Side chains and strand pairing in a minibinder against a Heliomicrobium FeS cluster biogenesis domain-containing protein

Target (possibly one domain of the protein): MQWVIDEDIRPTLAERGDVFTVELTRICASGGCSCVDIYYPVLRPGLPDQPEYYLTGQAEGFTIHYPRVLQLIDADQPAQVKKAGRWSNGEFDVENVRVL

Starting binder, 82 residues: GKNQEIPVEDEKGRSITVRAKNANLKLIKKEGDFAGFSVKDKDGKPYLVIFDFDTKKPIKVDDVSEEEAEKVFEEVVKELNQ

Folding the sequences together gives this model.
């Protein structure tokens, strides 16, 4: 799996380290004892807690650990890390990936 | 047990997986940064969940039937885009 990091976020990432992990974040959609959960990928600094479930990718001097279950949506394009949208609290989006 | 998983992606390639346990889950519509899901829980109470890909926050609208879900989704998205 090829990884690309958007150029405008590279200085911010470098301040946090050169090793990152993509994790699937769970959100409770109904605010409590919910029967509906939403999962999405989030990039965080550091090594994975359970490395046996991860693969390793490289992008412009950064190491990215990502779940084995992660797949490209468009196989002809790389997975991409971008600045999160204007309403997000400074997080990074992971694009062109999904979990099966 | 009835586990339902619906993978959803927006036009920018951002993705989520919505997982339901003991509930009926149906993707109703995608529009811009939003995806709407009709949910009917174990007790049969219907509601709408709207996920915002930009903020990563869900919005729950209670008492929305599957038949009404698309209309309510469009109304809520219209208000959020103002």
């Amino acid at each position: 799996m090829q990884w690309v990091i958007d150029e405008d976020i590279r200085p911010t990432l470098a301040e946090r380290g050169d090793v990152f992990t993509v994790e699937l974040t769970r959100i409770c959609a109904s605010g409590g004892c919910s029967c509906v959960d939403i999962y999405y990928p989030v990039l965080r600094p550091g090594l994975p807690d359970q490395p046996e479930y991860y693969l390793t990718g490289q992008a412009e001097g950064f190491t990215i650990h990502y779940p084995r279950v992660l797949q490209l949506i468009d196989a002809d394009q790389p997975a991409q890390v971008k600045k999160a949208g204007r309403w997000s609290n400074g997080e990074f989006d992971v694009e062109n990936v999904r979990v099966l | 047990g009835k586990n339902q998983e619906i993978p959803v992606e927006d036009e920018k390639g951002r993705s989520i997986t919505v997982r339901a346990k003991n509930a009926n889950l149906k993707l109703i519509k995608k529009e811009g940064d939003f995806a709407g899901f009709s949910v009917k829980d174990k007790d049969g109470k219907p509601y709408l969940v709207i996920f915002d890909f930009d903020t990563k926050k869900p919005i729950k609208v209670d008492d929305v039937s599957e038949e009404e879900a698309e209309k309510v989704f469009e109304e809520v998205v219209k208000e959020l885009n103002q």

The site centred on a target strand. The binder's second strand lay alongside it, with binder K21, R19 and T17 making backbone hydrogen bonds to target C35, D37 and Y39. Binder I16, V18 and F51 gathered around target I38. Nearby, binder R14 and K56 formed salt bridges with target D93, and binder E9 formed one with target R98.

All structures and binding changes here are computed predictions, not observations. Each mutant carried one substitution in the binder and was compared with the running best, initially the starting design. A substitution was carried forward only if its mutant ranked better.

1. E9V left predicted affinity about level. The glutamate, on the binder's first strand, had touched target I73 and paired with target R98. Valine kept the nonpolar contact but could not form the salt bridge, which suggested that this charge pair contributed little.

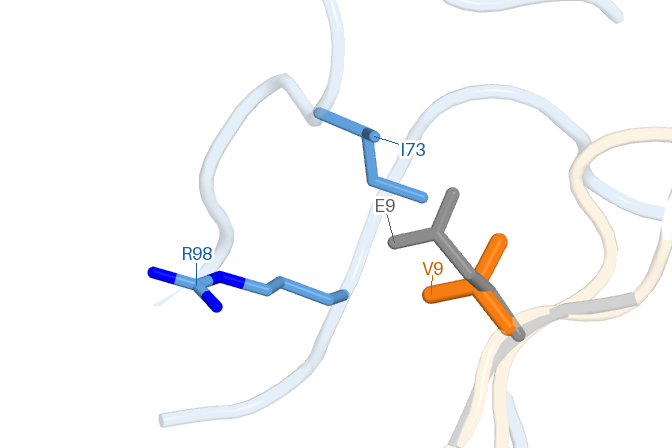
E9V beside target I73 and R98, with the old side chain gray, the new one orange and target residues blue, as in all the close-ups. Dashes in these pictures mark polar contacts in a single prediction; the text follows the consensus of the predictions, so the two can differ.

2. R19I ranked about the same as the running best. On the second strand, isoleucine reproduced both the backbone hydrogen bond to target D37 and the contact with target Y39. Either side chain offers aliphatic carbon to an aromatic ring, so the positive charge seemed dispensable.

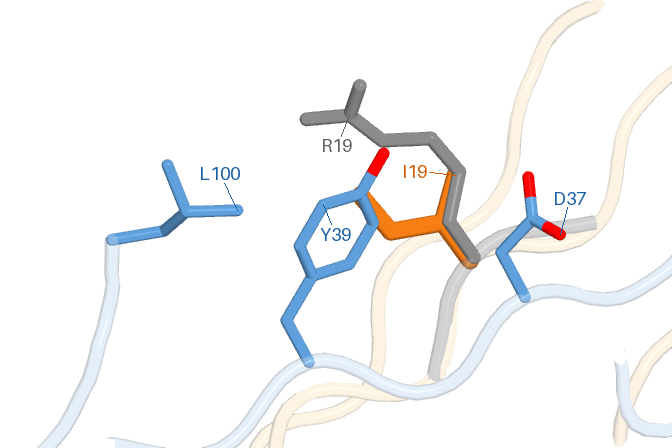
R19I with target D37, Y39 and L100.

3. G13K came out ahead in the prediction and became the running best. Glycine, early in the second strand, had offered only a backbone hydrogen bond to target N96. Lysine kept that bond and laid its long side chain against target I73 and N96. The added contact probably explained the gain, which came even though binder E9 lost its bridge to target R98.

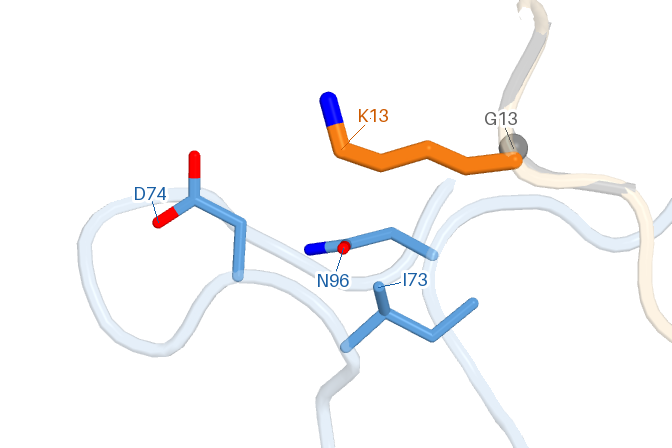
G13K with target I73, D74 and N96.

4. P58A made no clear difference to predicted binding. Proline, on the sixth strand, had rested against target I27 and A29, whereas the smaller alanine reached only A29. Elsewhere, binder R14 left target D93, binder E9 regained target R98 and binder K57 met target W87. These shifts may have offset one another.

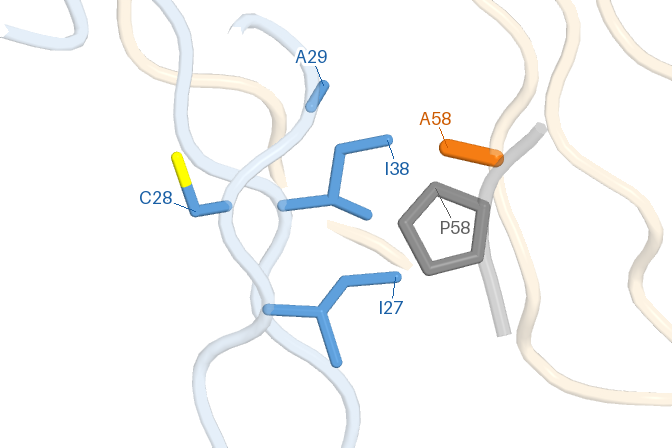
P58A with target I27, C28, A29 and I38.

5. With T55F, predicted affinity neither rose nor fell appreciably. This loop threonine had no consistent partner in the running best, while phenylalanine reached target W87. Binder K60 also gained a hydrogen bond to the backbone of target S30, but binder A23 and V49 lost contact with target C35 and A29, respectively. The new aromatic contact thus brought no net benefit.

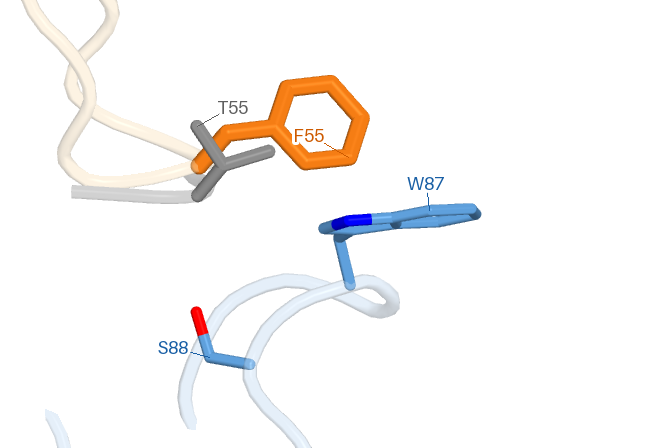
T55F near target W87 and S88.

6. F51N was expected to be a much weaker binder. Phenylalanine, on the fifth strand, had covered target I38, and the mutant could not be placed reliably on the target. A small polar amide is a poor replacement for a large hydrophobic ring, so the substitution probably disrupted the nonpolar cluster there, and perhaps the binder's own core.

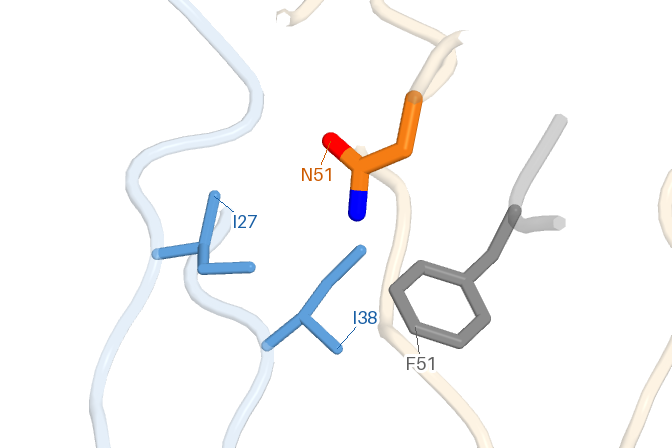
F51N laid onto the earlier design's pose, with target I27 and I38.

7. R14K produced a large predicted loss. Arginine, on the second strand, had touched target D93 and E95 and formed a salt bridge with D93. Lysine retained only E95. Binder V49 also lost target A29, while binder E9 regained its bridge to target R98. Arginine's broad guanidinium group may have suited this acidic patch better than a single amino group. However, P58A had lost the same D93 bridge without penalty, so the contacts did not fully explain the drop.

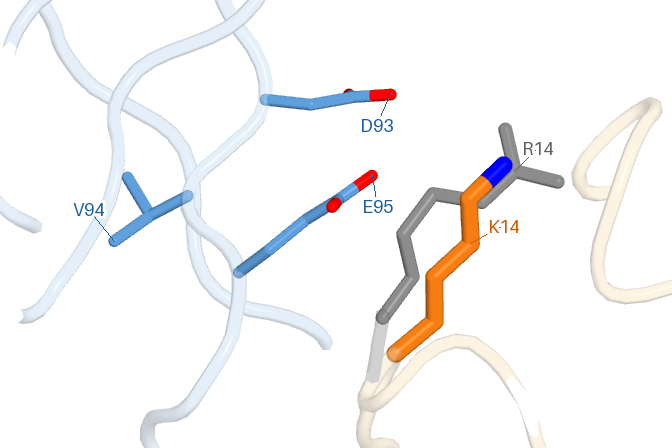
R14K with target D93, V94 and E95.

8. Predicted affinity rose with T17V, which joined G13K in the running best. Threonine, midway along the second strand, had hydrogen-bonded to the backbones of target Y39 and V99. Valine kept the main-chain bond to Y39 and made nonpolar contact with V99, while binder S15 now touched V99 and bonded to its backbone. Binder E9 recovered its bridge to target R98, though binder R14 lost target D93 and binder A23 lost target C35. Exchanging a hydroxyl for a methyl group probably gave V99 a better hydrophobic neighbour while preserving the branched shape that suits a strand.

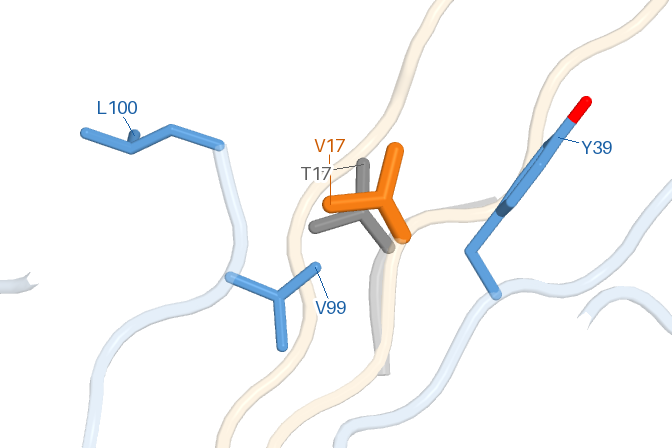
T17V with target Y39, V99 and L100.

9. E5T ranked level with the running best. Neither residue at this first-strand position engaged the target consistently. Binder F51 gained contact with target I27, while hydrogen bonds from binder N22 and K42 to target S34, and from binder Y47 to target S30, disappeared. Those bonds at the rim seemed to matter little.

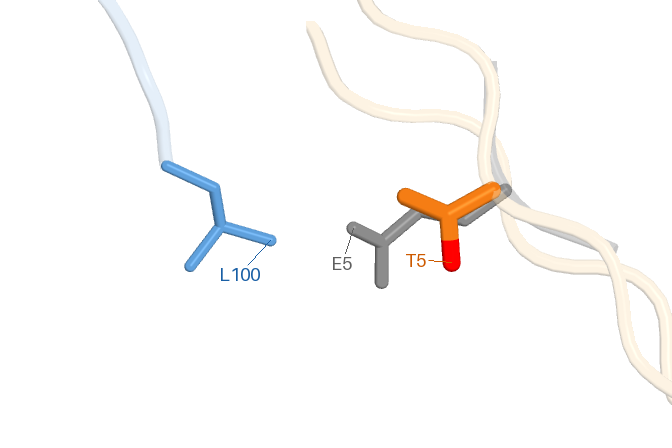
E5T near target L100.

10. S15K fell far behind in the prediction. Serine, on the second strand, had sat against target V99 and hydrogen-bonded to its backbone. With lysine, no dependable binding arrangement emerged. A long, charged side chain may have been too large for this spot, and may also have been repelled by nearby target R98.

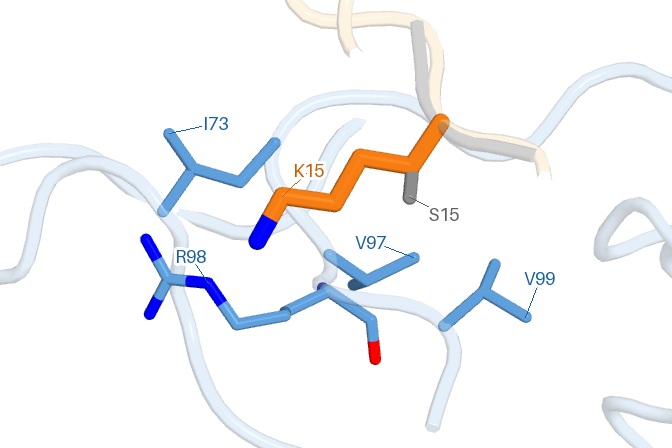
S15K laid onto the earlier design's pose, with target I73, V97, R98 and V99.

11. D43Q had little effect on predicted affinity. Neither the acid nor the neutral amide had a lasting target partner from this binder loop. The rim hydrogen bonds to target S30 and S34 vanished as they had with E5T, again at no evident cost.

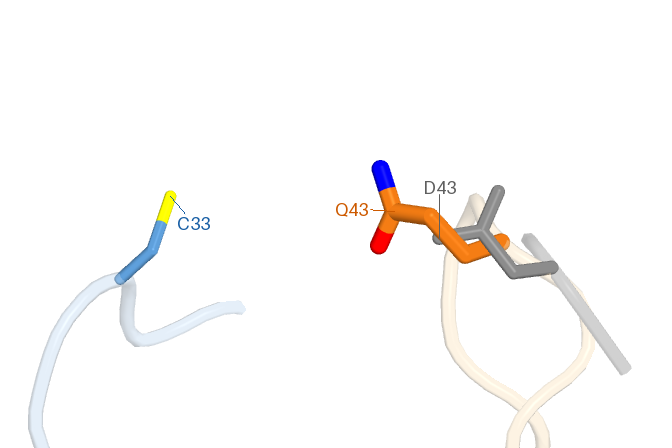
D43Q near target C33.

12. K13L ranked far worse. In the running best, lysine touched target I73, D74 and N96 and kept the backbone bond to N96, but the leucine mutant's position on the target was uncertain. Glycine had been tolerated here, so losing lysine's contacts was probably not the whole explanation. A branched, nonpolar side chain may have fitted poorly beside polar D74 and N96, where lysine offered flexibility and a charged tip.

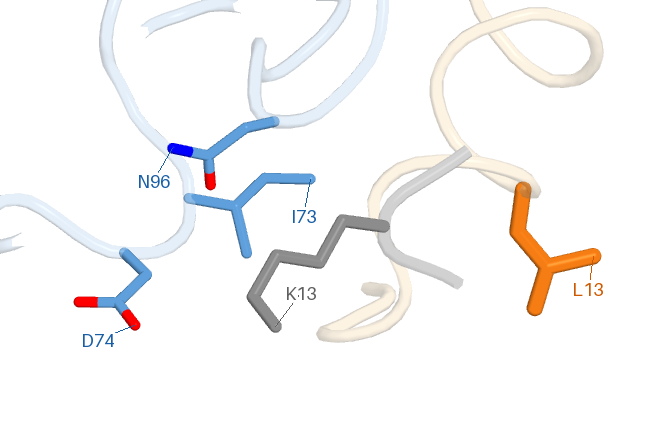
K13L laid onto the earlier design's pose, with target I73, D74 and N96.

13. The prediction for D54E was essentially unchanged. The loop aspartate had only grazed target G85, and the longer glutamate found no regular partner. Binder V49 regained target A29, while binder S15 lost some contact with target V99 and some rim hydrogen bonds lapsed. Side-chain length appeared unimportant for an acid at this peripheral position.

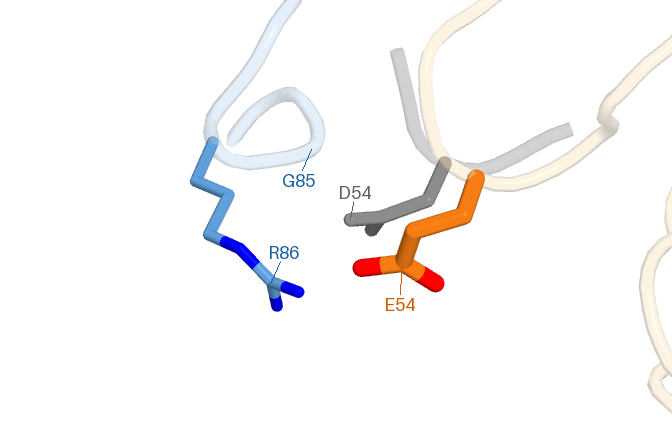
D54E near target G85 and R86.

14. Y47Q brought neither a predicted gain nor a loss. Tyrosine, on the fifth strand, had leaned on target S30 and hydrogen-bonded to it. Glutamine preserved the hydrogen bond alone, suggesting that the ring was not needed. Elsewhere, binder F51 picked up target I27 and binder K42 lost its bond to target S34.

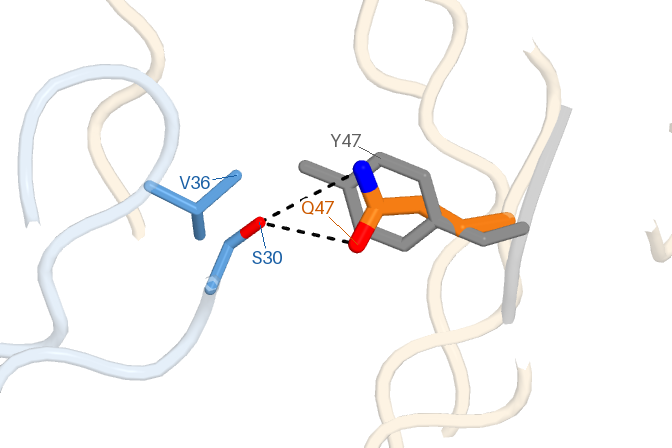
Y47Q with target S30 and V36.

15. Predicted affinity fell sharply with E9P. Glutamate had touched target I73 and R98 and formed a salt bridge with R98, whereas proline only brushed I73. Binder K13 left target I73 and bridged to target D74, and the hydrogen bond from binder S15 moved from target V99 to V97. Since E9V had earlier removed the charge harmlessly, the likelier cause was the backbone. Proline lacks an amide hydrogen and may have distorted the first strand and its neighbour.

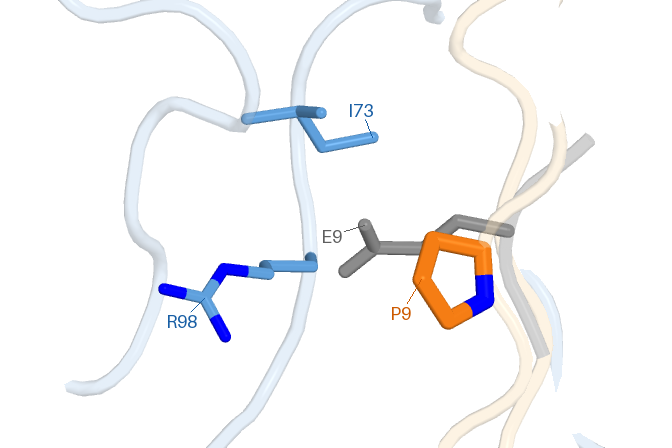
E9P with target I73 and R98.

16. K56E came out far behind in the prediction. Lysine, on the sixth strand, had lain against target Y40 and paired with target D93. Glutamate instead turned up beside target I73 and R98, bridging to R98, which implied a different binding arrangement. Binder K13, R14 and S15 all lost interactions too. Repulsion from D93 plausibly disfavoured the original fit, and the new salt bridge did not compensate.

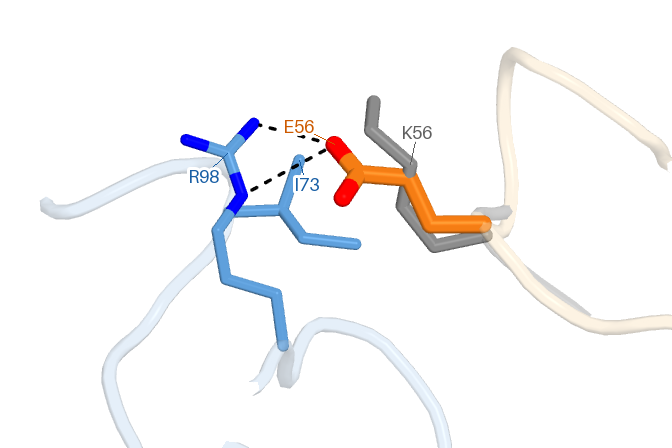
K56E with target I73 and R98, the old binder laid onto the new pose.

17. I16P caused a large predicted loss. Isoleucine had contacted target I38 from the middle of the pairing strand, and the mutant had no well-defined place on the target. Proline both removes that branched side chain and interrupts a sheet's hydrogen bonding. Either effect could have been responsible.

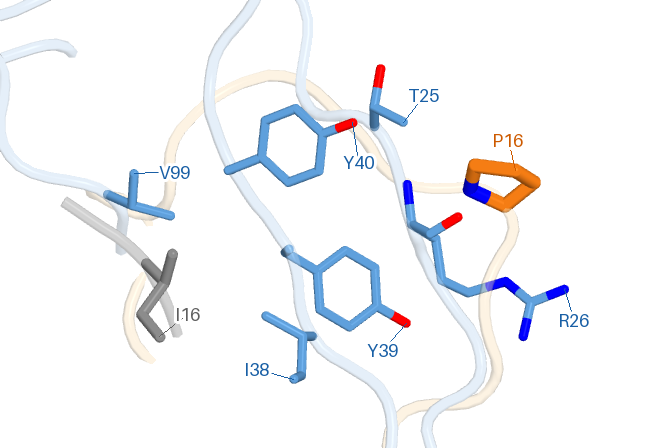
I16P laid onto the earlier design's pose, with target residues including I38, Y39, Y40 and V99.

18. K21I was expected to be a far weaker binder. Lysine, at the end of the second strand, had made a backbone hydrogen bond with target C35, and the modelled complex became unreliable with isoleucine. Because isoleucine can in principle make the same bond, the contacts did not explain this result.

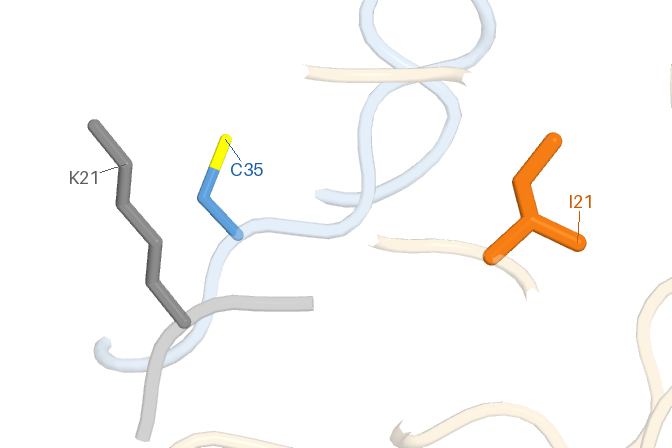
K21I laid onto the earlier design's pose, with target C35.

19. R14E ranked much worse. Arginine had rested against target E95, whereas glutamate brought a negative charge close to target D93. Binder K13 also lost target D74, and binder S15 lost target V99. Charge repulsion was a plausible contributor, but the earlier loss with lysine suggested that arginine's shape mattered as well as its charge.

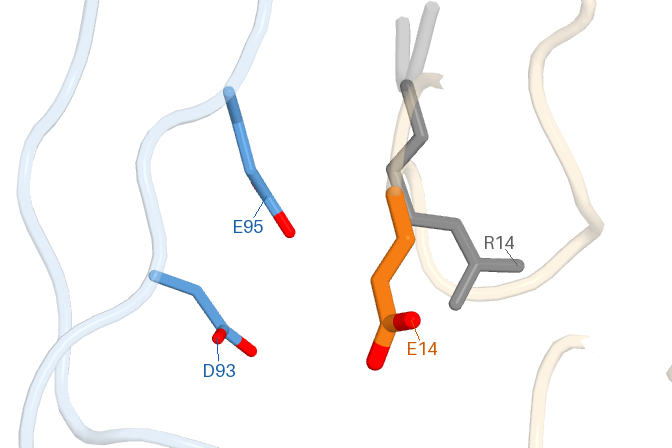
R14E with target D93 and E95.

The best design overall was G13K+T17V. It ranked far better than the start, and its interface was predicted with confidence.

Final binder: GKNQEIPVEDEKKRSIVVRAKNANLKLIKKEGDFAGFSVKDKDGKPYLVIFDFDTKKPIKVDDVSEEEAEKVFEEVVKELNQ

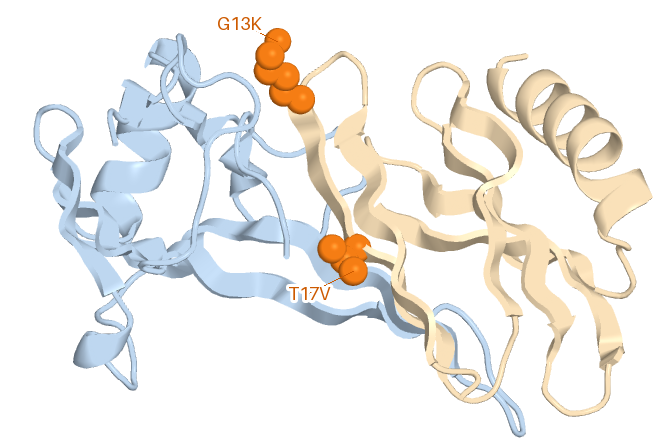
The whole final complex, with the target pale blue, the binder pale orange and the side chains that differ from the start as orange spheres.

For this target, the predictions favoured an unbroken binder strand from position 13 to 21, paired through its backbone with target N96, Y39, D37 and C35. Along it, they favoured lysine at 13 against target I73, D74 and N96, a small serine at 15, and valine at 17 against target V99. Target I38 was best served by hydrophobic partners, with binder I16 and F51 both sensitive to the replacements tried. The acidic patch of target D93 and E95 favoured arginine specifically at binder position 14 and a positive residue at 56. Lysine was also preferred to isoleucine at 21, for unclear reasons.

The predictions argued against proline at binder positions 9 and 16, acids at 14 and 56, a long charged side chain at 15, leucine at 13 and a small polar residue at 51. Binder positions 5, 19, 43, 47, 54, 55 and 58 each accepted the one substitution tried, as 9 accepted valine, but none of these changes improved predicted binding.